Mutating a nanobody against a Kribbella bacteriocin

The starting design was a 120-residue nanobody (VHH) directed at a lactococcin 972 family bacteriocin from Kribbella. All structures and changes in binding described here came from computation, not experiment.

Target sequence: MSTFRKSAALTGALAAGVLAVSLATTGIASAATVSGGWYSTSGACNQAGRNITGNPSSPYEGWSWSCPYVSSHNPHYHLVLSS

Starting nanobody: QVQLQESGGGLVQPGGSLRLSCAASGSTSNIINMGWYRQDPGKGRELVALISSDGSTTYAGSVKGRFTISRDNAKNTVYLEMSSLKPEDTAVYYCNALVQRGGGSFSDFWGQGTQVTVSS

Predicted complex (target, then binder):
């Protein structure tokens, strides 16, 4: 379980919407795990993981991910994002 | 393209409660996650709570047990029910949506932010 503070702030008409830049904070570090959706193939799941966590504008930038197979769900591959 | 409209912020005493809302409009059918981040001036945005399209939820440890995220799918709106508020919860609260764009592409959209101030 991890809570690292991240900071991002961009603005208005000069910044279409507010884009936040996250900064690490001093505090209790804990991991967060978040669903990134469900995919029909391992390849699609891992591609989504790479694309989401590799996006510099994303609050998920630099997170890790995994794509466990879950037989009880259709589609079977669960993208799990971890901070 | 997704637009997010936040509301519900304000000034409240310690121990008080607030309910934040984030209404999504535009191309909302491909939203994967929606949720809340908060930011102090000059600091990074901290994850507060997220709800995924499959209904699963995630909370920061500092708010677990005090905050509840929920979603009204008919209104494309997520809510953050905040209770037992503390001065350290004071921040600008931003709504975020993670949207699948097709072709393996993803975008994040942000609201304008709503101020929450917890002070006696």
């Amino acid at each position: 379980m991890s809570t690292f503070r991240k900071s991002a702030a961009l603005t208005g008409a000069l910044a279409a919407g507010v884009l936040a830049v996250s900064l690490a904070t001093t505090g209790i570090a804990s991991a967060a795990t978040v669903s990134g959706g469900w995919y029909s193939t391992s390849g699609a799941c891992n591609q989504a993981g790479r694309n989401i966590t590799g996006n510099p504008s994303s609050p998920y930038e630099g997170w890790s991910w995994s794509c466990p197979y879950v037989s009880s769900h259709n589609p079977h591959y669960h993208l799990v994002l971890s901070s | 393209q997704v637009q997010l409209q936040e509301s519900g912020g304000g000034l409240v005493q310690p121990g008080g409660s607030l309910r934040l809302s984030c209404a999504a409009s535009g191309s909302t059918s491909n939203i994967i996650n929606m949720g809340w981040y908060r930011q102090d001036p000059g600091k990074g945005r901290e994850l507060v709570a997220l709800i995924s399209s499959d209904g699963s939820t995630t909370y920061a440890g500092s708010v677990k047990g005090r905050f509840t995220i929920s979603r009204d799918n008919a209104k494309n709106t997520v809510y953050l029910e905040m209770s037992s508020l503390k001065p350290e919860d004071t921040a600008v609260y931003y709504c975020n949506a993670l949207v699948q764009r097709g072709g393996g592409s993803f975008s994040d959209f942000w609201g304008q932010g709503t101020q929450v101030t917890v002070s006696s």

With each chain numbered sequentially, the nanobody's CDR1 and CDR2 lay along a target strand running from Val34 to Tyr39. Its CDR3 reached a target helix bearing Ala48, Asn51 and Ile52, as well as the following loop, which carries Ser58, Pro59 and Tyr60. Nanobody framework residues Tyr37 and Trp110 rested against target Pro59. Each mutant was made from the best design so far, called the current lead, and judged against it.

1. The mutation p.Asp108Ser replaced a CDR3 aspartate that hydrogen-bonded to target Ser58 and lay against Ser58 and Pro59. Compared with the starting design, it was predicted to enhance affinity and became the current lead. Ser108 stayed beside target Ser58 and bonded to the backbone of Ser57. The pose shifted, so that nanobody Tyr37 gained a hydrogen bond to target Tyr60 while nanobody Leu50 lost touch with that ring. A small, uncharged side chain probably fitted this loop more comfortably.

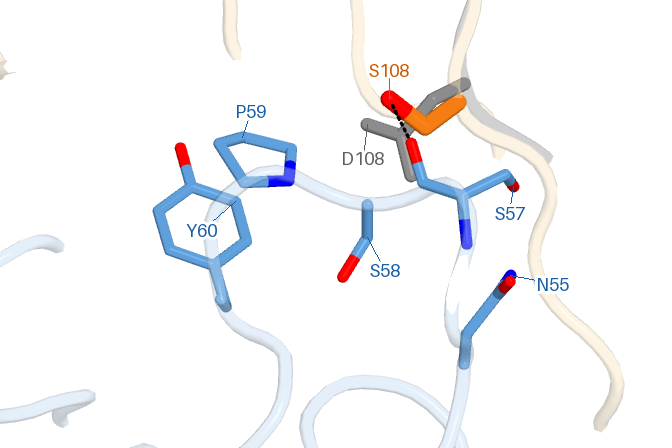
The p.Asp108Ser site near target Ser57, Ser58 and Pro59, with the old side chain gray, the new one orange and target residues blue. These views use one predicted model apiece and draw its polar contacts as dashes; the text counts only contacts that most of the models share.

2. In p.Gln100Arg, the CDR3 residue replaced had only grazed target Tyr39. The mutation improved predicted binding and was carried forward. Arg100 lay against target Tyr39 and hydrogen-bonded both to it and to the backbone of Trp38. The longer side chain apparently reached surface that glutamine had left unused.

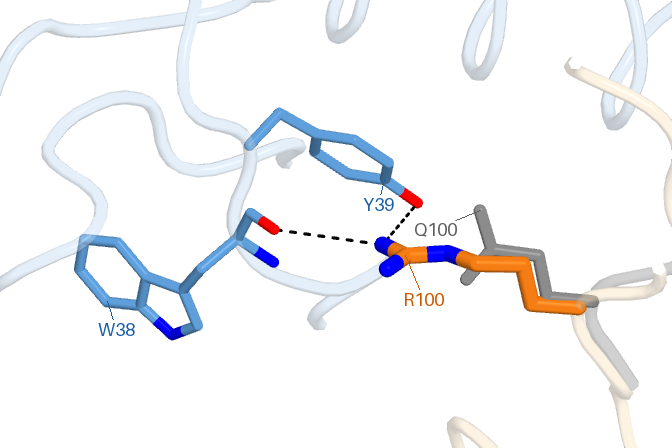
The p.Gln100Arg site with target Trp38 and Tyr39.

3. Next, p.Phe106Tyr added a hydroxyl to a CDR3 ring nestled among target Tyr39, Ala48 and Ile52. Once it was introduced, the modelled interaction weakened, and the lead stood. Tyr106 touched target Ala48, Asn51 and Ile52, but met Tyr39 through a hydrogen bond instead of packing. In this setting, the bond may not have repaid the lost nonpolar contact.

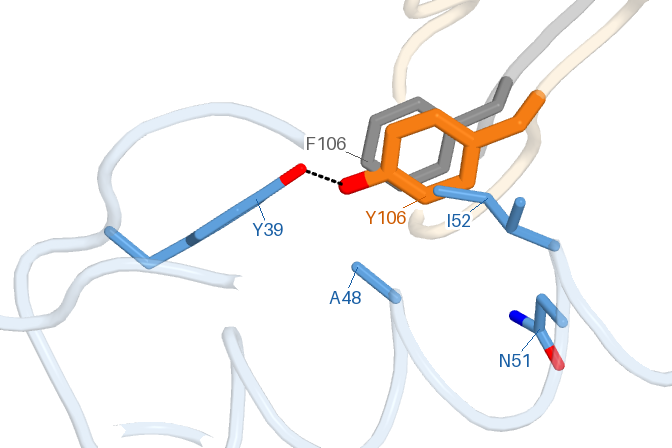
The p.Phe106Tyr site with target Tyr39, Ala48, Asn51 and Ile52.

4. The CDR2 mutation p.Asp54Asn neutralized an aspartate hydrogen-bonded to target Trp38. Relative to the current lead, it was predicted to reduce affinity sharply and was discarded. No reliable binding arrangement emerged. Asparagine is similar in size and can also form hydrogen bonds, so the contacts did not explain so large an effect.

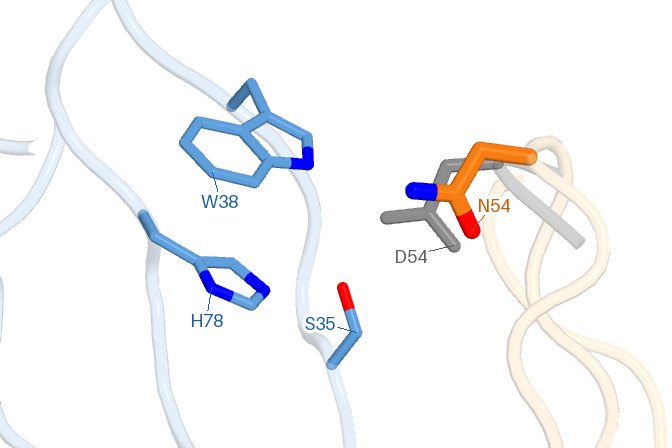
The p.Asp54Asn site, overlaid on the lead's pose, with target Ser35, Trp38 and His78.

5. The combination p.Asn33Phe + p.Thr58Lys + p.Gly102Ser + p.Phe106Tyr spanned all three CDRs. Asn33 had bonded to target Tyr60 and the Ser35 backbone, while Thr58 had bonded to the target's Thr33 backbone and touched Val34. Gly102 had no lasting contact, and Phe106 sat among target Tyr39, Ala48 and Ile52. Computed binding improved, and all four mutations entered the lead.

Phe33 now lay against target Val34, Gly36, Tyr60 and Leu81. Lys58 touched target Thr33 and Trp63 and bonded to Ser83 and the Ala32 backbone. Tyr106 met target Asn51 and Ile52, its backbone bonding to Asn55, while Ser102 stayed unengaged. Elsewhere, nanobody Tyr37 and Leu50 gained packing with target Tyr60, and Leu47 with Trp63, although Ile32 left target Gly36 and Asp54 lost its bond to Trp38. Broader hydrophobic burial plausibly helped, but no single mutation could be credited, and Tyr106 alone had been unfavorable.

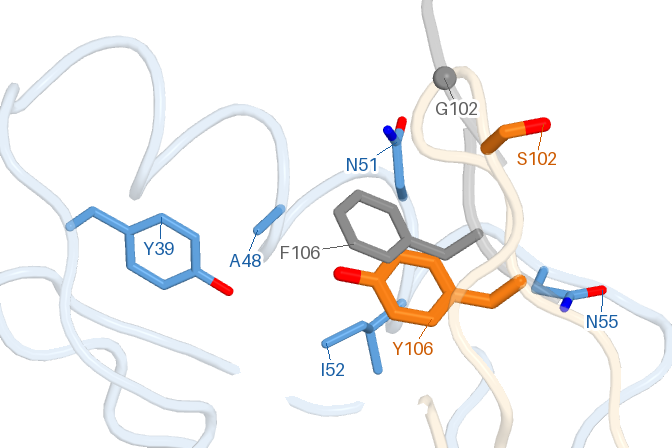
The p.Gly102Ser and p.Phe106Tyr sites with target Tyr39, Ala48, Asn51, Ile52 and Asn55.

6. With p.Ser108Tyr, a large ring replaced the CDR3 serine resting against target Ser58. The predicted interaction weakened greatly, and serine was retained. Tyr108 bonded to target Ser58 and the Ile52 backbone and lay across Ser58, Pro59 and Tyr60. Other contacts appeared too, but nanobody Tyr37 lost both its hydrogen bond and its packing with target Tyr60. The ring seemed to gain its contacts by displacing more valuable ones.

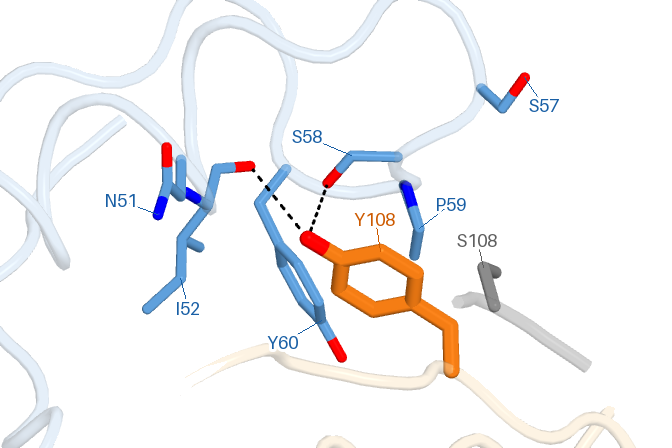
The p.Ser108Tyr site with target Ile52, Ser58, Pro59 and Tyr60.

7. The mutation p.Leu50Arg changed a CDR2 leucine seated against target Val34, Tyr60 and Trp63. Compared with the current lead, it was predicted to lower affinity drastically and was dropped. The complex could not be modelled convincingly. Burying a long, charged side chain in this hydrophobic patch was probably too costly.

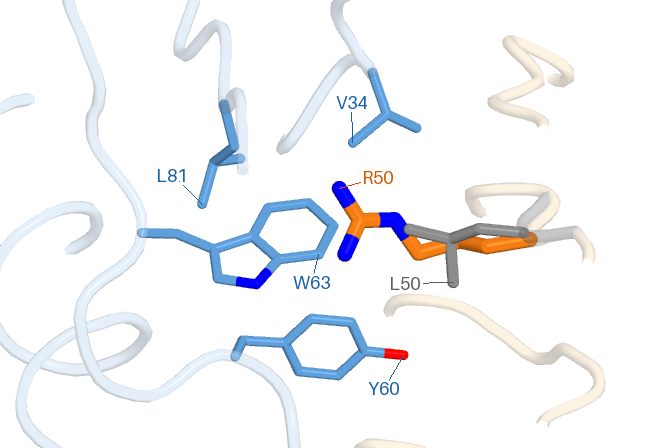
The p.Leu50Arg site, overlaid on the lead's pose, with target Val34, Tyr60, Trp63 and Leu81.

8. In p.Asp54Val + p.Thr57Val + p.Ser108Thr, CDR2 Asp54 had bonded to target Ser35, its neighbor Thr57 had brushed target Thr33 and Val34, and CDR3 Ser108 had touched target Ser58. The set severely impaired predicted binding and was rejected. The mutant had no dependable pose, so the loss could not be traced to any one mutation.

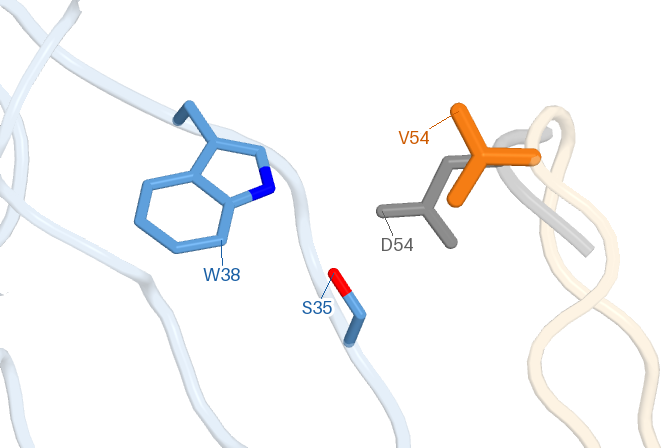
The p.Asp54Val site, overlaid on the lead's pose, with target Ser35 and Trp38.

9. The pair p.Ile32Val + p.Met34Thr shortened two CDR1 residues, neither in sustained contact with the target. With both introduced, the modelled interaction strengthened, and this mutant became the current lead. Neither new residue engaged the target steadily, leaving the gain unexplained by contacts. An indirect effect on nanobody Phe33, which lies between them, was one possibility.

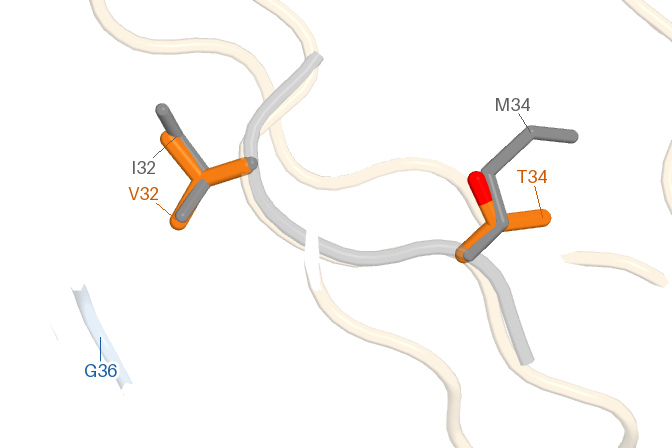
The p.Ile32Val and p.Met34Thr sites with target Gly36.

10. The CDR1 mutation p.Phe33Arg replaced the ring lying against target Val34, Ser35, Gly36, Tyr60 and Leu81. Against the current lead, it was predicted to reduce affinity steeply, so phenylalanine stayed. No trustworthy complex was obtained. This largely nonpolar surface had accommodated neutral asparagine, but presumably could not accept a bulky positive charge.

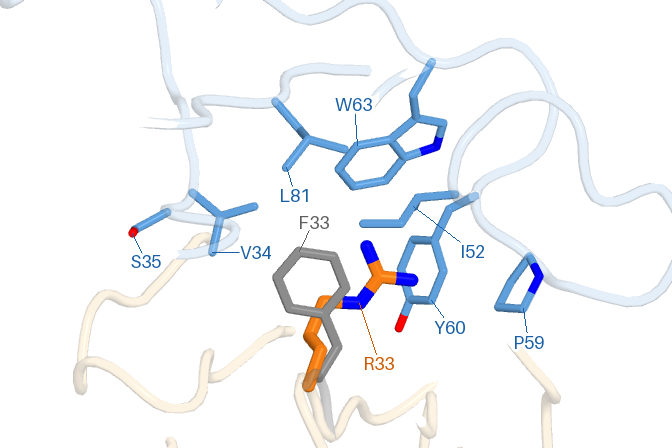
The p.Phe33Arg site, overlaid on the lead's pose, with target Val34, Ser35, Tyr60 and Leu81.

11. The set p.Ser52Asp + p.Asp54Ala + p.Leu98Lys altered two CDR2 residues that bonded to target Ser35, through its backbone in the case of Ser52, and a CDR3 leucine touching target Ile52 and Tyr60. Computed binding suffered badly, and the lead was unchanged. The mutant's placement was uncertain. Lysine between hydrophobic residues was a plausible cause, as was aspartate beside the strand backbone, but neither was tested alone.

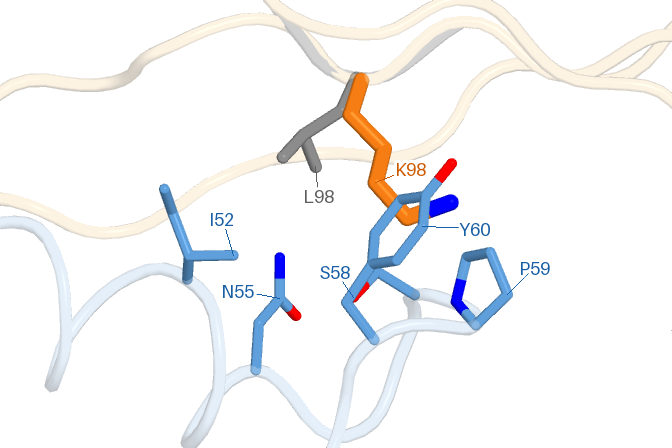
The p.Leu98Lys site, overlaid on the lead's pose, with target Ile52, Pro59 and Tyr60.

12. In p.Lys58Leu + p.Arg100Phe + p.Tyr106Thr, CDR2 Lys58 had touched target Trp63 and bonded to Ser83 and the Ala32 backbone. In CDR3, Arg100 had bonded to target Tyr39, while Tyr106 had met target Asn51 and Ile52 and bonded through its backbone to Asn55. Once all three were introduced, the predicted interaction strengthened, giving a new lead.

Leu58 lay against target Ala32, Thr33, Val34 and Trp63, and Phe100 covered target Ala48 and Ile52. Thr106 kept the contacts of the tyrosine and added hydrogen bonds to target Asn55 and the Asn51 backbone. Nanobody Phe33 lost touch with target Gly36. The CDR3 residues appeared to divide the work, with a ring on the helix's nonpolar face and a hydroxyl by its asparagines, although their separate contributions were unknown.

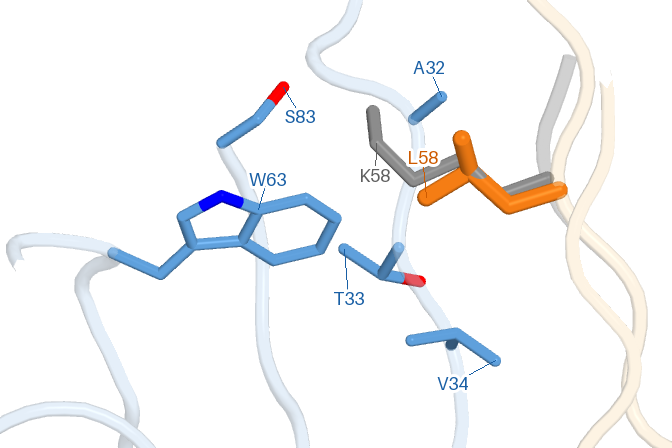
The p.Lys58Leu site with target Ala32, Thr33, Val34, Trp63 and Ser83.

13. The combination p.Leu50Val + p.Ser52Tyr + p.Thr106Asn changed the leucine against target Val34, Tyr60 and Trp63, the serine bonded to the target's Ser35 backbone, and the threonine engaging target Asn51, Ile52 and Asn55. It was predicted to bind far more weakly than the current lead and was set aside. No credible pose resulted. Valine may have underfilled the patch, or tyrosine crowded the strand, but the effects could not be separated.

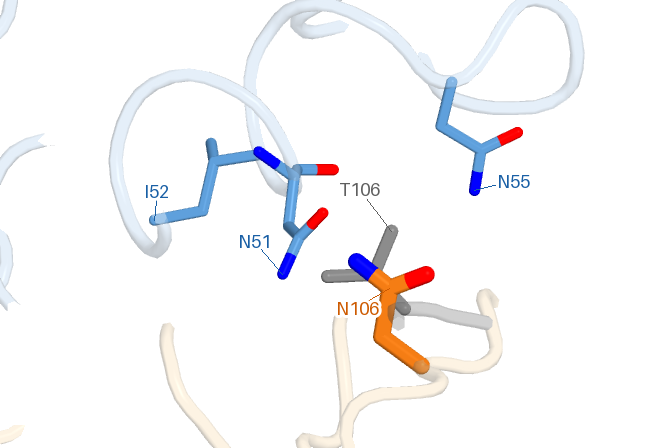
The p.Thr106Asn site, overlaid on the lead's pose, with target Asn51, Ile52 and Asn55.

14. At the base of CDR3, p.Asn96Val replaced an asparagine touching target Pro59. It greatly impaired predicted binding and was not kept. The model settled on no clear arrangement. Valine might seem a natural partner for proline, so the contact offered little explanation; its branched shape may have disturbed the loop's base.

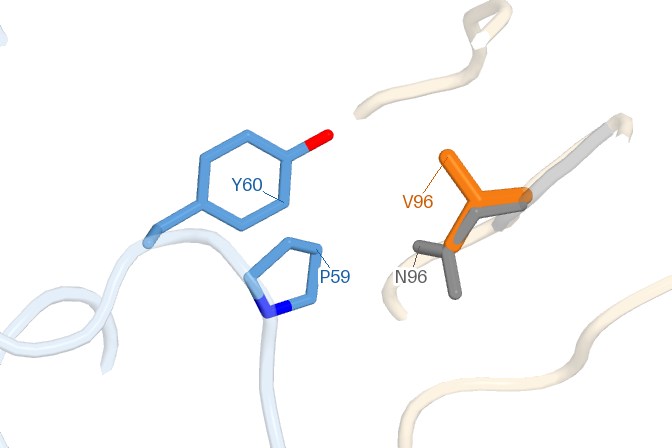
The p.Asn96Val site, overlaid on the lead's pose, with target Pro59 and Tyr60.

15. The mutation p.Phe33Arg was then made in the current lead, where the ring rested against target Val34, Tyr60 and Leu81. The computed interaction weakened drastically, and phenylalanine remained. Again no reliable complex formed in the model, supporting the inference that this hydrophobic site disfavored a charge.

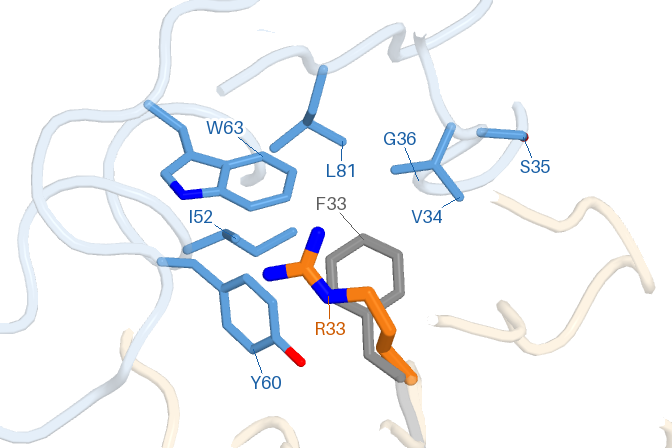
The p.Phe33Arg site, overlaid on the lead's pose, with target Val34, Tyr60, Trp63 and Leu81.

16. In p.Ser52Leu + p.Ser56Val + p.Ser105Gln, both CDR2 serines had bonded to the backbone of target Ser35, while CDR3 Ser105 had only skimmed target Asn51. Compared with the current lead, predicted affinity fell sharply, and the mutant was discarded. Its position on the target was unresolved. Losing the hydroxyls beside the strand was a likely cause, although no mutation was isolated.

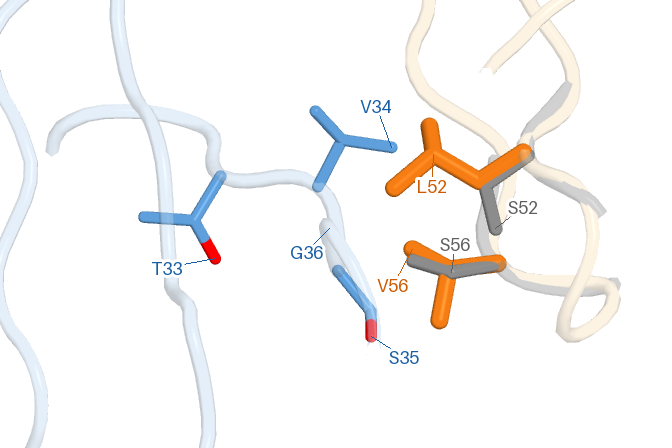
The p.Ser52Leu and p.Ser56Val sites, overlaid on the lead's pose, with target Thr33, Val34, Ser35 and Gly36.

17. The mutation p.Asp54Ile put a hydrophobic residue in place of the CDR2 aspartate bonded to target Ser35. It left predicted binding about the same, and the lead was retained. Ile54 lay against target Ser35, and nanobody Phe33 gained contact with target Gly36 and Ile52. Packing may have offset the lost bond. Aspartate was thus dispensable in this background, leaving the earlier asparagine result unexplained.

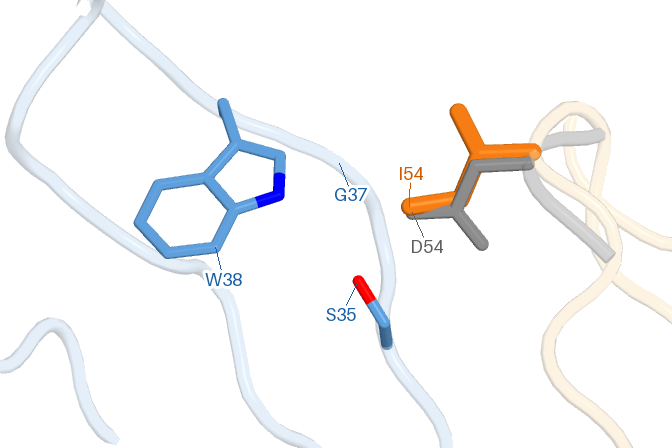
The p.Asp54Ile site with target Ser35, Gly37 and Trp38.

The best design was mutant 12, which had a confidently modelled interface and was predicted to bind far better than the start. Its net changes were p.Ile32Val + p.Asn33Phe + p.Met34Thr + p.Thr58Leu + p.Gln100Phe + p.Gly102Ser + p.Phe106Thr + p.Asp108Ser.

Final nanobody: QVQLQESGGGLVQPGGSLRLSCAASGSTSNIVFTGWYRQDPGKGRELVALISSDGSTLYAGSVKGRFTISRDNAKNTVYLEMSSLKPEDTAVYYCNALVFRSGGSTSSFWGQGTQVTVSS

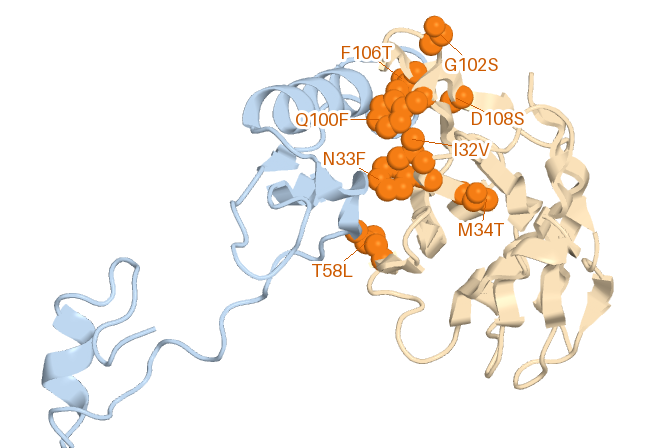
The final complex, with the target pale blue, the nanobody pale orange and side chains that differ from the start shown as orange spheres.

Overall, the predictions favored a hydrophobic center with small polar residues at its edges. Nanobody Phe33, Leu47, Leu50, Leu58 and Leu98 covered the patch formed by target Val34, Ile52, Tyr60, Trp63 and Leu81, and Phe100 extended that cover to Ala48. Nanobody Tyr37, Asn96 and Trp110 surrounded target Pro59, with Tyr37 also bonding to Tyr60. At the edges, the favored design used Ser52 and Ser56 for the target's Ser35 backbone, Gly104 and Thr106 for target Asn51 and Asn55, and Ser108 beside target Ser58. Several of these preferences rested on combined mutations or modelled contacts alone.

The predictions argued against arginine at nanobody positions 33 and 50, a bulky ring at 108 and valine at 96. Less conclusively, they disfavored replacing Ser52 or placing a charge at 98. Position 54 accepted aspartate or isoleucine in the final design, but had fared poorly with asparagine earlier, so changes there were best judged in their own background.